# Fitting a nanobody to a MazG-domain protein

A phenylalanine juts from a helix of the target, offering an aromatic face close to acidic side chains. The target is a *Clostridium butyricum* protein containing a putative MazG NTP pyrophosphohydrolase catalytic core domain, and the binder is a nanobody. All structures and binding effects here are computed, not measured.

Target sequence: MGFEFKKNDLEIKIAGNVFPIDYNEDFQNRCLEFSKKTMAMAEEIGNSSNDAEAVSKTCKYCKEATNTLLGDEKASEKIFANRQEKLTDCIDVISYIFEEVERYKNTEVNKIKNFAKKHTNSNNPQNRQQKRYGKKNR

Starting nanobody: QVQLQESGGGLVQAGGSLRLSCAASGSTSNIAQAGWYRQAPGKEREFVAAINLRNFEVYADSVKGRFTISRDNAKNTVYLQMNSLKPEDTAVYYCAVLASLLSGNVYWGQGTQVTVSS

Structure prediction before any mutation:
């Protein structure tokens, strides 16, 4: 068999569904959109007339955010197909998505660190000289 | 029941740097999301940067590459390092904290003035 490209960077599995994710600029822009909307929606939720309105807005936002983060406009529909949507469940799904993304990021960072350690251990004189003067910060 | 205290603002020349701090006190040590907003006179408050519990950082396009958000959980403090400041960055900067996605409660600081002279 020849060379095969990896299909996706990670797969996020929720309630029996699989959501393939590529950790690329499009995904990072979806995360930016989520972060900006979270603060804006929290402000809108805080302006609610009563607790029932606040809960309804929060759950709606969490479902929309889930679809955005997973890149599937029907993701929340699939995830909650056979259950009553609770606010805590909606929030737990978002938390899980970021936990999986963080795990992937940490794995990739560790791969890069291990590669750099192998090449640094070759006693490169230029690496020694760079360390002598590099103080970054306040 | 979270109180926020911003500091680090002031007057600086274009091209200069400032570091803003937002110290949180009260009943939370793990902030779901913290962010910085700014408001110039006569303009709407605009998003600057945010950091979540997993240290995922996001930035407005106008500050990307110049500003860095970070946090220190031991001190319950969120920072905004502002480099290569421009007169357009002149604004009151507000720290905002969402303690829990569940509640939707957002706490705001009183703001700190940043003035960038040309």
């Amino acid at each position: 068999m020849g060379f095969e490209f990896k299909k996706n960077d990670l797969e996020i599995k929720i309630a029996g569904n699989v959501f393939p994710i590529d950790y690329n600029e499009d995904f990072q822009n979806r995360c930016l959109e989520f972060s900006k909307k979270t603060m804006a929606m929290a402000e809108e939720i805080g302006n609610s007339s009563n607790d029932a309105e606040a809960v309804s807005k929060t759950c709606k936002y969490c479902k929309e955010a889930t679809n955005t983060l997973l890149g599937d406009e029907k993701a929340s529909e699939k995830i909650f197909a056979n259950r009553q949507e609770k606010l805590t469940d909606c929030i737990d799904v978002i938390s899980y998505i970021f936990e999986e993304v963080e795990r992937y990021k940490n794995t990739e960072v560790n791969k890069i660190k291990n590669f750099a350690k192998k090449h640094t251990n070759s006693n490169n004189p230029q690496n020694r000289q760079q360390k002598r003067y590099g103080k970054k910060n306040r | 029941q979270v109180q926020l205290q911003e500091s680090g603002g002031g007057l600086v020349q274009a091209g200069g740097s400032l570091r803003l701090s937002c110290a949180a006190s009260g009943s939370t040590s793990n902030i779901a999301q913290a962010g910085w907003y700014r408001q110039a006179p006569g303009k709407e408050r605009e998003f600057v940067a945010a950091i979540n519990l997993r240290n995922f950082e996001v930035y407005a396009d106008s500050v990307k590459g110049r500003f860095t958000i970070s946090r220190d959980n031991a001190k319950n403090t969120v920072y905004l390092q502002m480099n290569s400041l421009k007169p357009e960055d002149t604004a009151v900067y507000y720290c905002a904290v969402l303690a829990s996605l569940l509640s939707g409660n957002v706490y705001w600081g009183q703001g700190t003035q940043v003035t960038v002279s040309s």

Numbering is sequential along each chain, not by antibody convention. That phenylalanine is target F98, initially met by R54 in the binder's CDR2 loop. Each trial modifies the baseline, meaning the best design so far.

## CDR1 and CDR3 against the helices

Trial 1. What is Q33Y likely to do to binding?

Result: Likely diminish it, so the baseline stays. In CDR1, Q33 hydrogen-bonds to the backbone of target S35 and rests against S35 and M39. Tyrosine may be too bulky to preserve that arrangement, although the variant cannot be placed reliably.

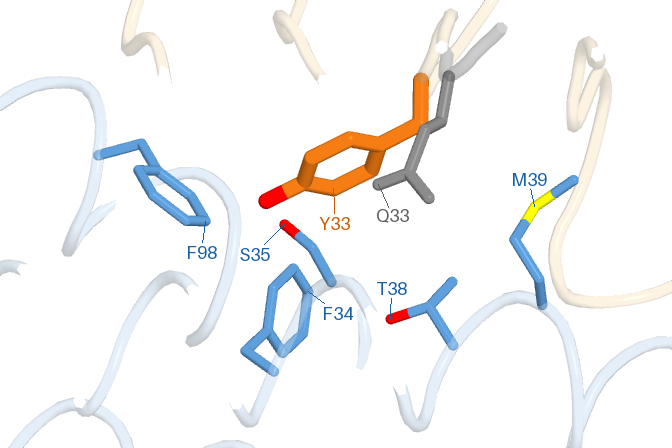
Q33Y near target S35 and M39, with the old side chain gray, the new one orange and target residues blue. Only one of the repeated predictions is pictured each time, with dashes for its possible hydrogen bonds; the text goes by what most predictions agree on, which may be fewer bonds.

Trial 2. Does L102G/V106I strengthen binding?

Result: No, predicted binding weakens, and the pair is dropped. In CDR3, L102 covers target L87 and I91, while V106 meets target M39. Glycine removes a hydrophobic side chain and isoleucine adds bulk, but the variant's position is uncertain and either could be responsible.

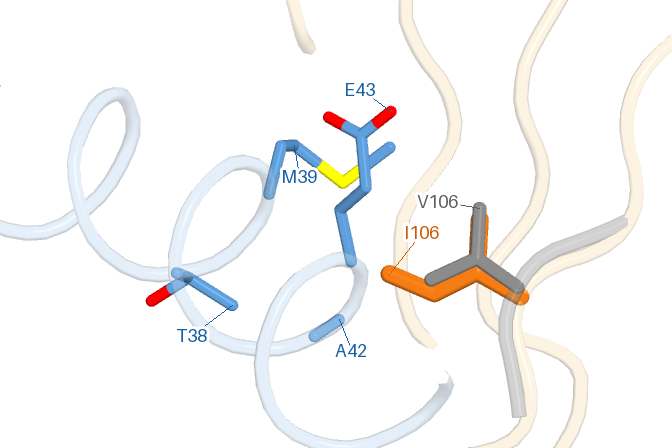
V106I, overlaid on the earlier pose, near target M39, A42 and E43.

Trial 3. Does the L98F variant bind more poorly than the baseline, or more strongly?

Result: More poorly, by prediction, so leucine stays. This CDR3 residue lies against target A42. A rigid ring may not fit so close to the helix, though no dependable model confirms it.

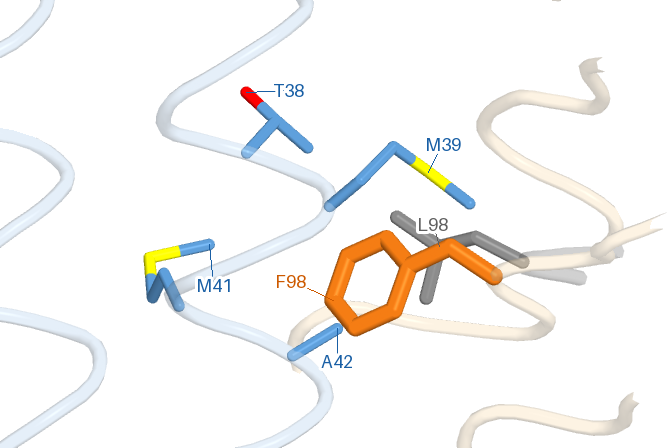
L98F beside target T38, M39, M41 and A42.

## CDR2, the F98 patch and the surrounding surface

Trial 4. What is the likely effect of R54Y/L102E?

Result: Likely a gain in binding, and the pair enters the baseline. Binder R54 touches target F98 and forms a salt bridge with E99. Tyrosine gives up the bridge but lies against both residues and S95, suggesting that a broad ring suits this patch. Binder E102 keeps leucine's contact with target I91 and loses L87. This trial cannot divide the credit.

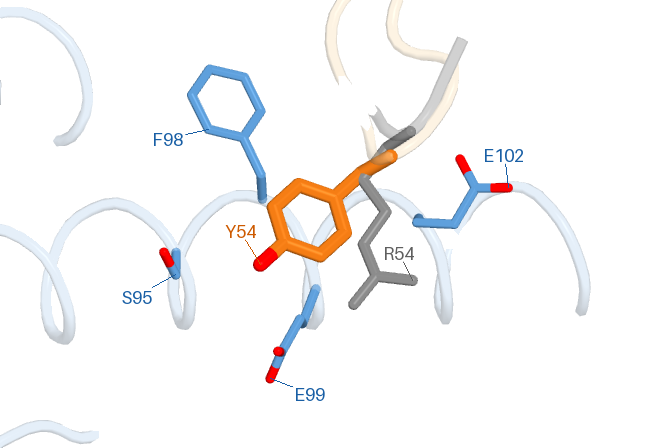
R54Y beside target S95, F98, E99 and E102.

Trial 5. Is F56T good or bad news for binding?

Result: Good news: predicted binding rises, and T56 is kept. In the baseline, binder F56 reaches target Y23, F27, C31, F98, V101 and K105. Threonine retains only C31 and F98, but neighbouring N55 gains hydrogen bonds to target E102 and, through its backbone, K105. A smaller side chain may let CDR2 settle more comfortably.

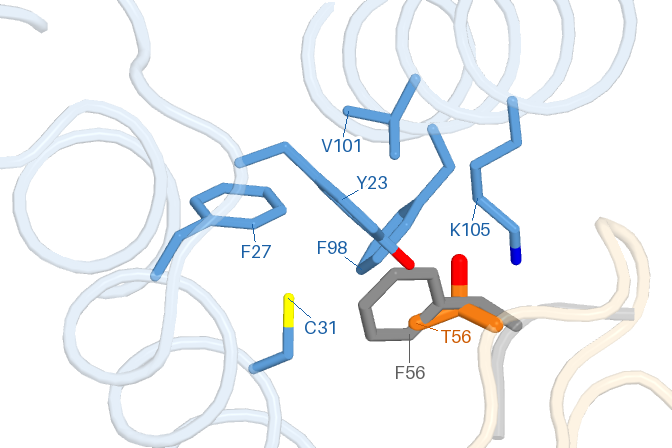
F56T among target Y23, F27, C31, F98, V101 and K105.

Trial 6. Is binding gained or reduced with Y54R?

Result: Greatly reduced in the prediction, so Y54 stays. Tyrosine spans target S95, F98, E99 and E102, whereas the arginine variant finds no convincing placement. This reversal isolates position 54 and suggests that its ring matters more than a possible salt bridge.

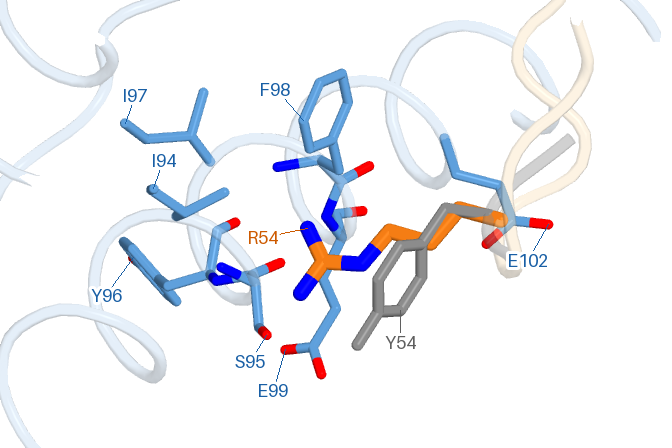
Y54R, overlaid on the earlier pose, near target S95, F98, E99 and E102.

Trial 7. What is Y59L/A96I likely to do to binding?

Result: Likely diminish it sharply, and neither is kept. Binder position 59 only grazes target L32 with either side chain. At the base of CDR3, I96 presses on target M39, which alanine hardly reaches. Binder Q33 also gains contact with M39, while V106 loses it. Crowding is possible, but these contacts do not explain so large a loss.

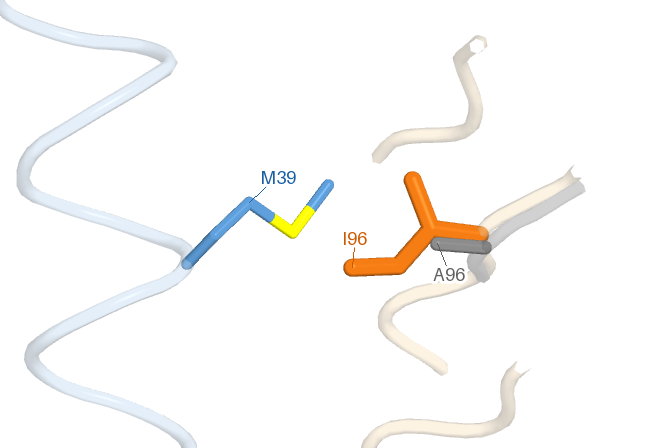
A96I beside target M39.

Trial 8. Does Y54L/L101I strengthen binding?

Result: No, computed binding gets far weaker, and the baseline stands. The pair replaces the ring against target F98 and reshapes a CDR3 side chain touching target I91. Hydrophobicity alone seems insufficient, but the new geometry is unresolved and neither substitution is isolated.

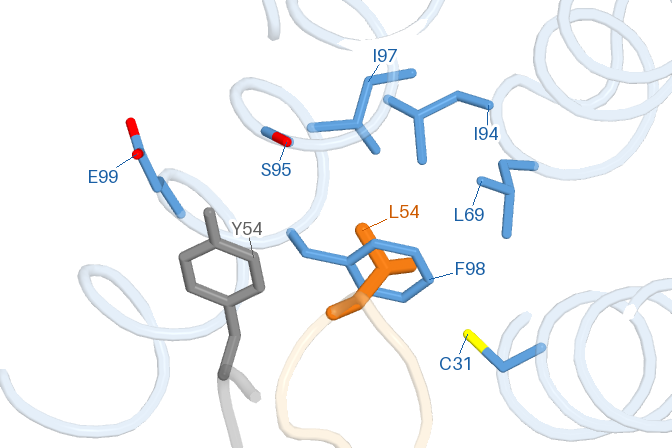
Y54L, overlaid on the earlier pose, near target S95, F98 and E99.

Trial 9. Does the N52Q/Y59F variant bind more poorly than the baseline, or more strongly?

Result: Far more poorly, by prediction, so it is set aside. Binder N52 skims target F98, and binder Y59 skims target L32. Lengthening an amide and removing a hydroxyl look conservative, yet no trustworthy complex emerges. Such faint contacts leave the loss unexplained.

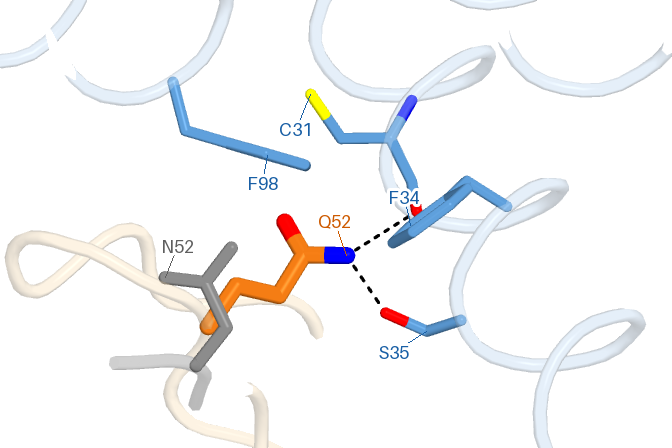
N52Q near target C31, F34, S35 and F98.

Trial 10. What is the likely effect of N52F?

Result: Likely a large loss in binding, so N52 stays. A ring could in principle build on asparagine's marginal contact with target F98, but the variant has no reliable bound structure. Position 52 may need a small polar residue, for space or for loop shape.

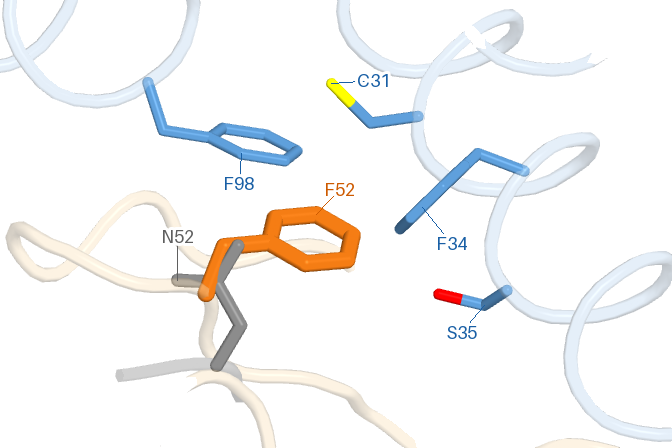
N52F near target C31, F34, S35 and F98.

Trial 11. Is S29D/T56I good or bad news for binding?

Result: Good news: modelled binding rises, and both join the baseline. Neither serine nor aspartate at CDR1 position 29 touches the target consistently. Binder I56 keeps target C31 and F98 and adds V101. Isoleucine plausibly fills this hydrophobic patch without phenylalanine's bulk, though D29 may also contribute.

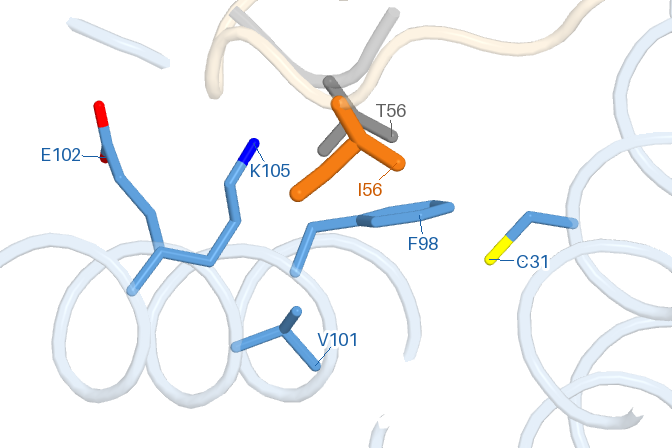
T56I beside target C31, F98 and V101.

Trial 12. On this baseline, is binding gained or reduced with Y54R?

Result: Predicted binding is again greatly reduced, and Y54 remains. The nanobody adopts a different pose, in which R54 leaves tyrosine's patch around target F98, touches target Y23 and forms a salt bridge with D9. That charge pair apparently cannot make up for the arrangement lost.

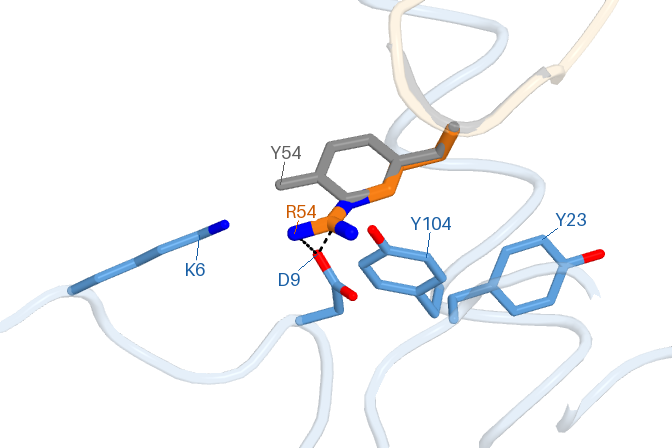
Y54R, with the old binder overlaid on the new pose, near target D9 and Y23.

## The binder's loops between the helices and the target loop

Trial 13. What is G104P likely to do to binding?

Result: Likely enhance it, and P104 is carried forward. Glycine in CDR3 scarcely reaches target A42 and I45, while proline sits against both and may also stiffen the loop. Binder N30, Q33 and S100 gain contacts with target K136, M39 and G134, respectively. Hydrogen bonds from binder Q33 to target S35 and binder N55 to target E102 drop out, although the former reappears in other models of this design.

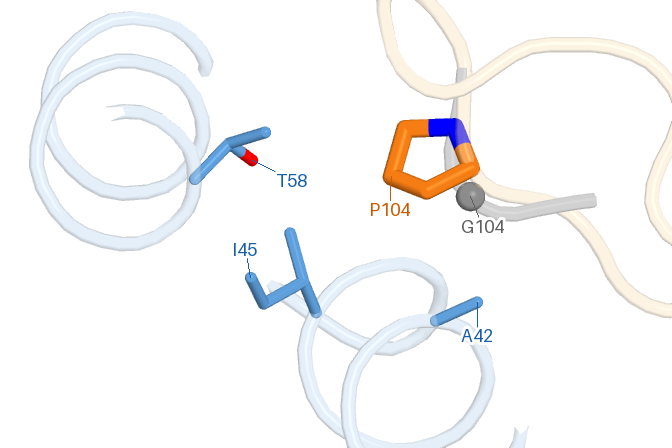
G104P near target A42, I45 and T58.

Trial 14. Does Q33L/Y54G strengthen binding?

Result: No, expected binding gets far weaker, and the pair is dropped. Binder L33 adds target T38 but cannot hydrogen-bond to S35 as glutamine does. Baseline Y54 now reaches target K131 and Y133 as well as the F98 helix, which glycine merely brushes. Binder N52 and L53 pick up target F98, but binder N30, A32 and N52 lose interactions with the target loop. Either substitution could contribute.

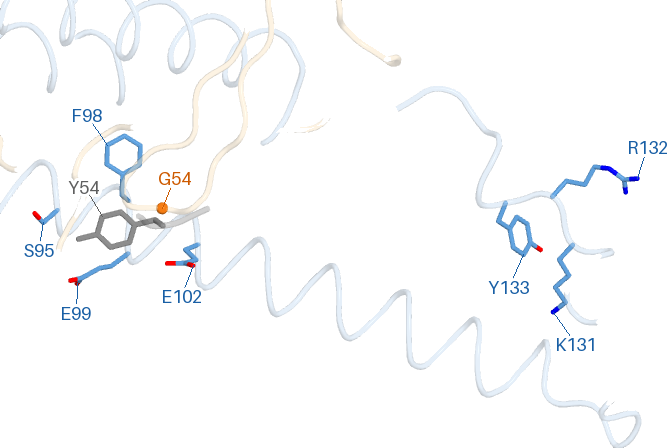
Y54G among target S95, F98, E99, K131 and Y133.

Trial 15. Does the Y54D variant bind more poorly than the baseline, or more strongly?

Result: Far more poorly, by prediction, so tyrosine stays. Aspartate removes the ring between target F98 and Y133 and would bring negative charge near target E99 and E102. Lost packing and repulsion are both plausible, though the variant's placement is uncertain.

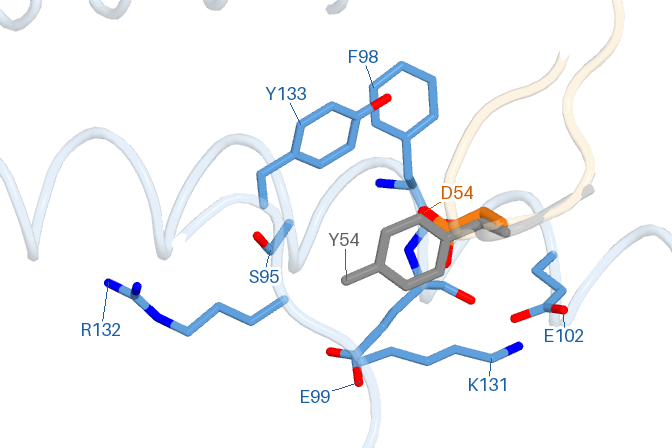
Y54D, overlaid on the earlier pose, near target F98, E99, E102 and Y133.

Trial 16. What is the likely effect of L53W/P104S?

Result: Likely a large loss in binding, and neither is kept. Binder L53 leans on target K131, whereas tryptophan only grazes G134. Binder N52 loses its hold on target Y133, and binder Q33 trades packing against target M39 for a hydrogen bond to S35. Binder S104 still meets target A42 and I45, so the cost may lie in disturbed CDR2 contacts, a looser CDR3, or both.

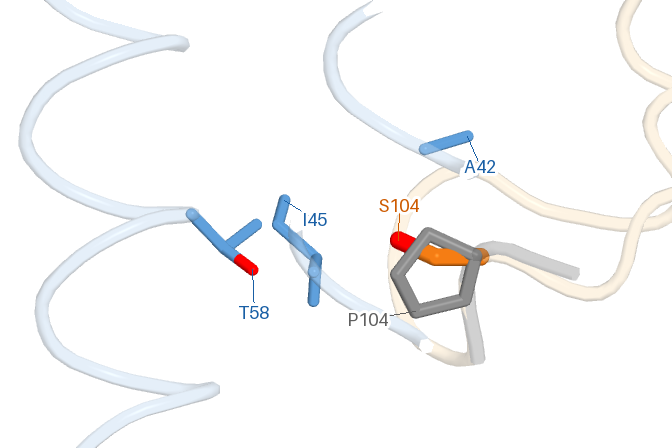
P104S near target A42, I45 and T58.

Trial 17. Is Y54G/E102L good or bad news for binding?

Result: Bad news: predicted binding suffers, and the baseline stands. Glycine again forfeits tyrosine's broad packing. Binder E102 now forms salt bridges with target R132 and R138 and a hydrogen bond to the K135 backbone. Leucine loses these, keeps target I91 and regains L87. The decline is milder than with Q33L/Y54G, so it does not establish glutamate's own value.

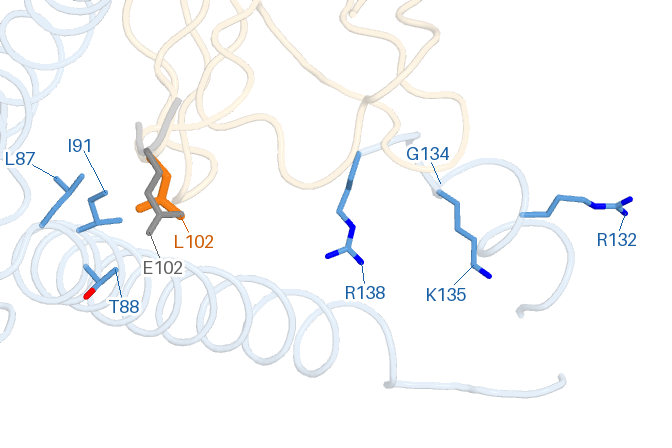
E102L among target L87, I91, R132, K135 and R138.

## The whole interface

The best design carries S29D/R54Y/F56I/L102E/G104P. It is predicted to bind far better than the start, with a confidently modelled interface.

Final nanobody: QVQLQESGGGLVQAGGSLRLSCAASGSTDNIAQAGWYRQAPGKEREFVAAINLYNIEVYADSVKGRFTISRDNAKNTVYLQMNSLKPEDTAVYYCAVLASLESPNVYWGQGTQVTVSS

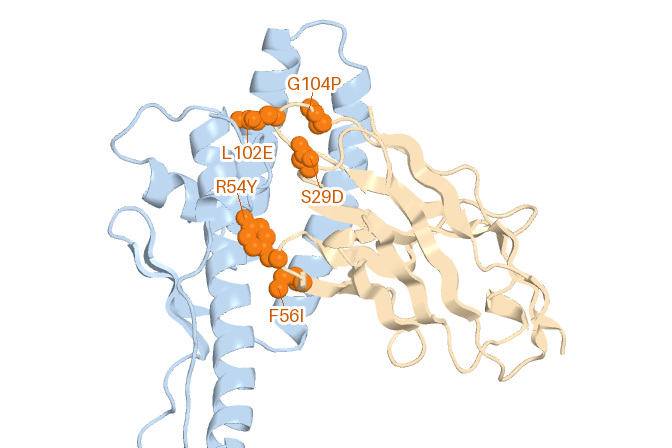
The final complex, with the target pale blue, the binder pale orange and side chains that differ from the start as orange spheres.

The predictions favor tyrosine at binder position 54, between target F98 and Y133, and proline at 104, against target A42 and I45. They also favor a medium-sized branched residue at 56, asparagine at 52, glutamine at 33 and leucine at 98. Binder E102 complements the target's basic loop, though neither it nor D29 is tested alone. Binder Y37, F47, V58 and V106 supply hydrophobic contacts along the helix bearing target L32 and M39.

The predictions argue against arginine or aspartate at binder position 54 and against the aromatic replacements tried at 33, 52 and 98. Glycine and leucine at 54 also look unpromising, though that evidence comes only from paired substitutions.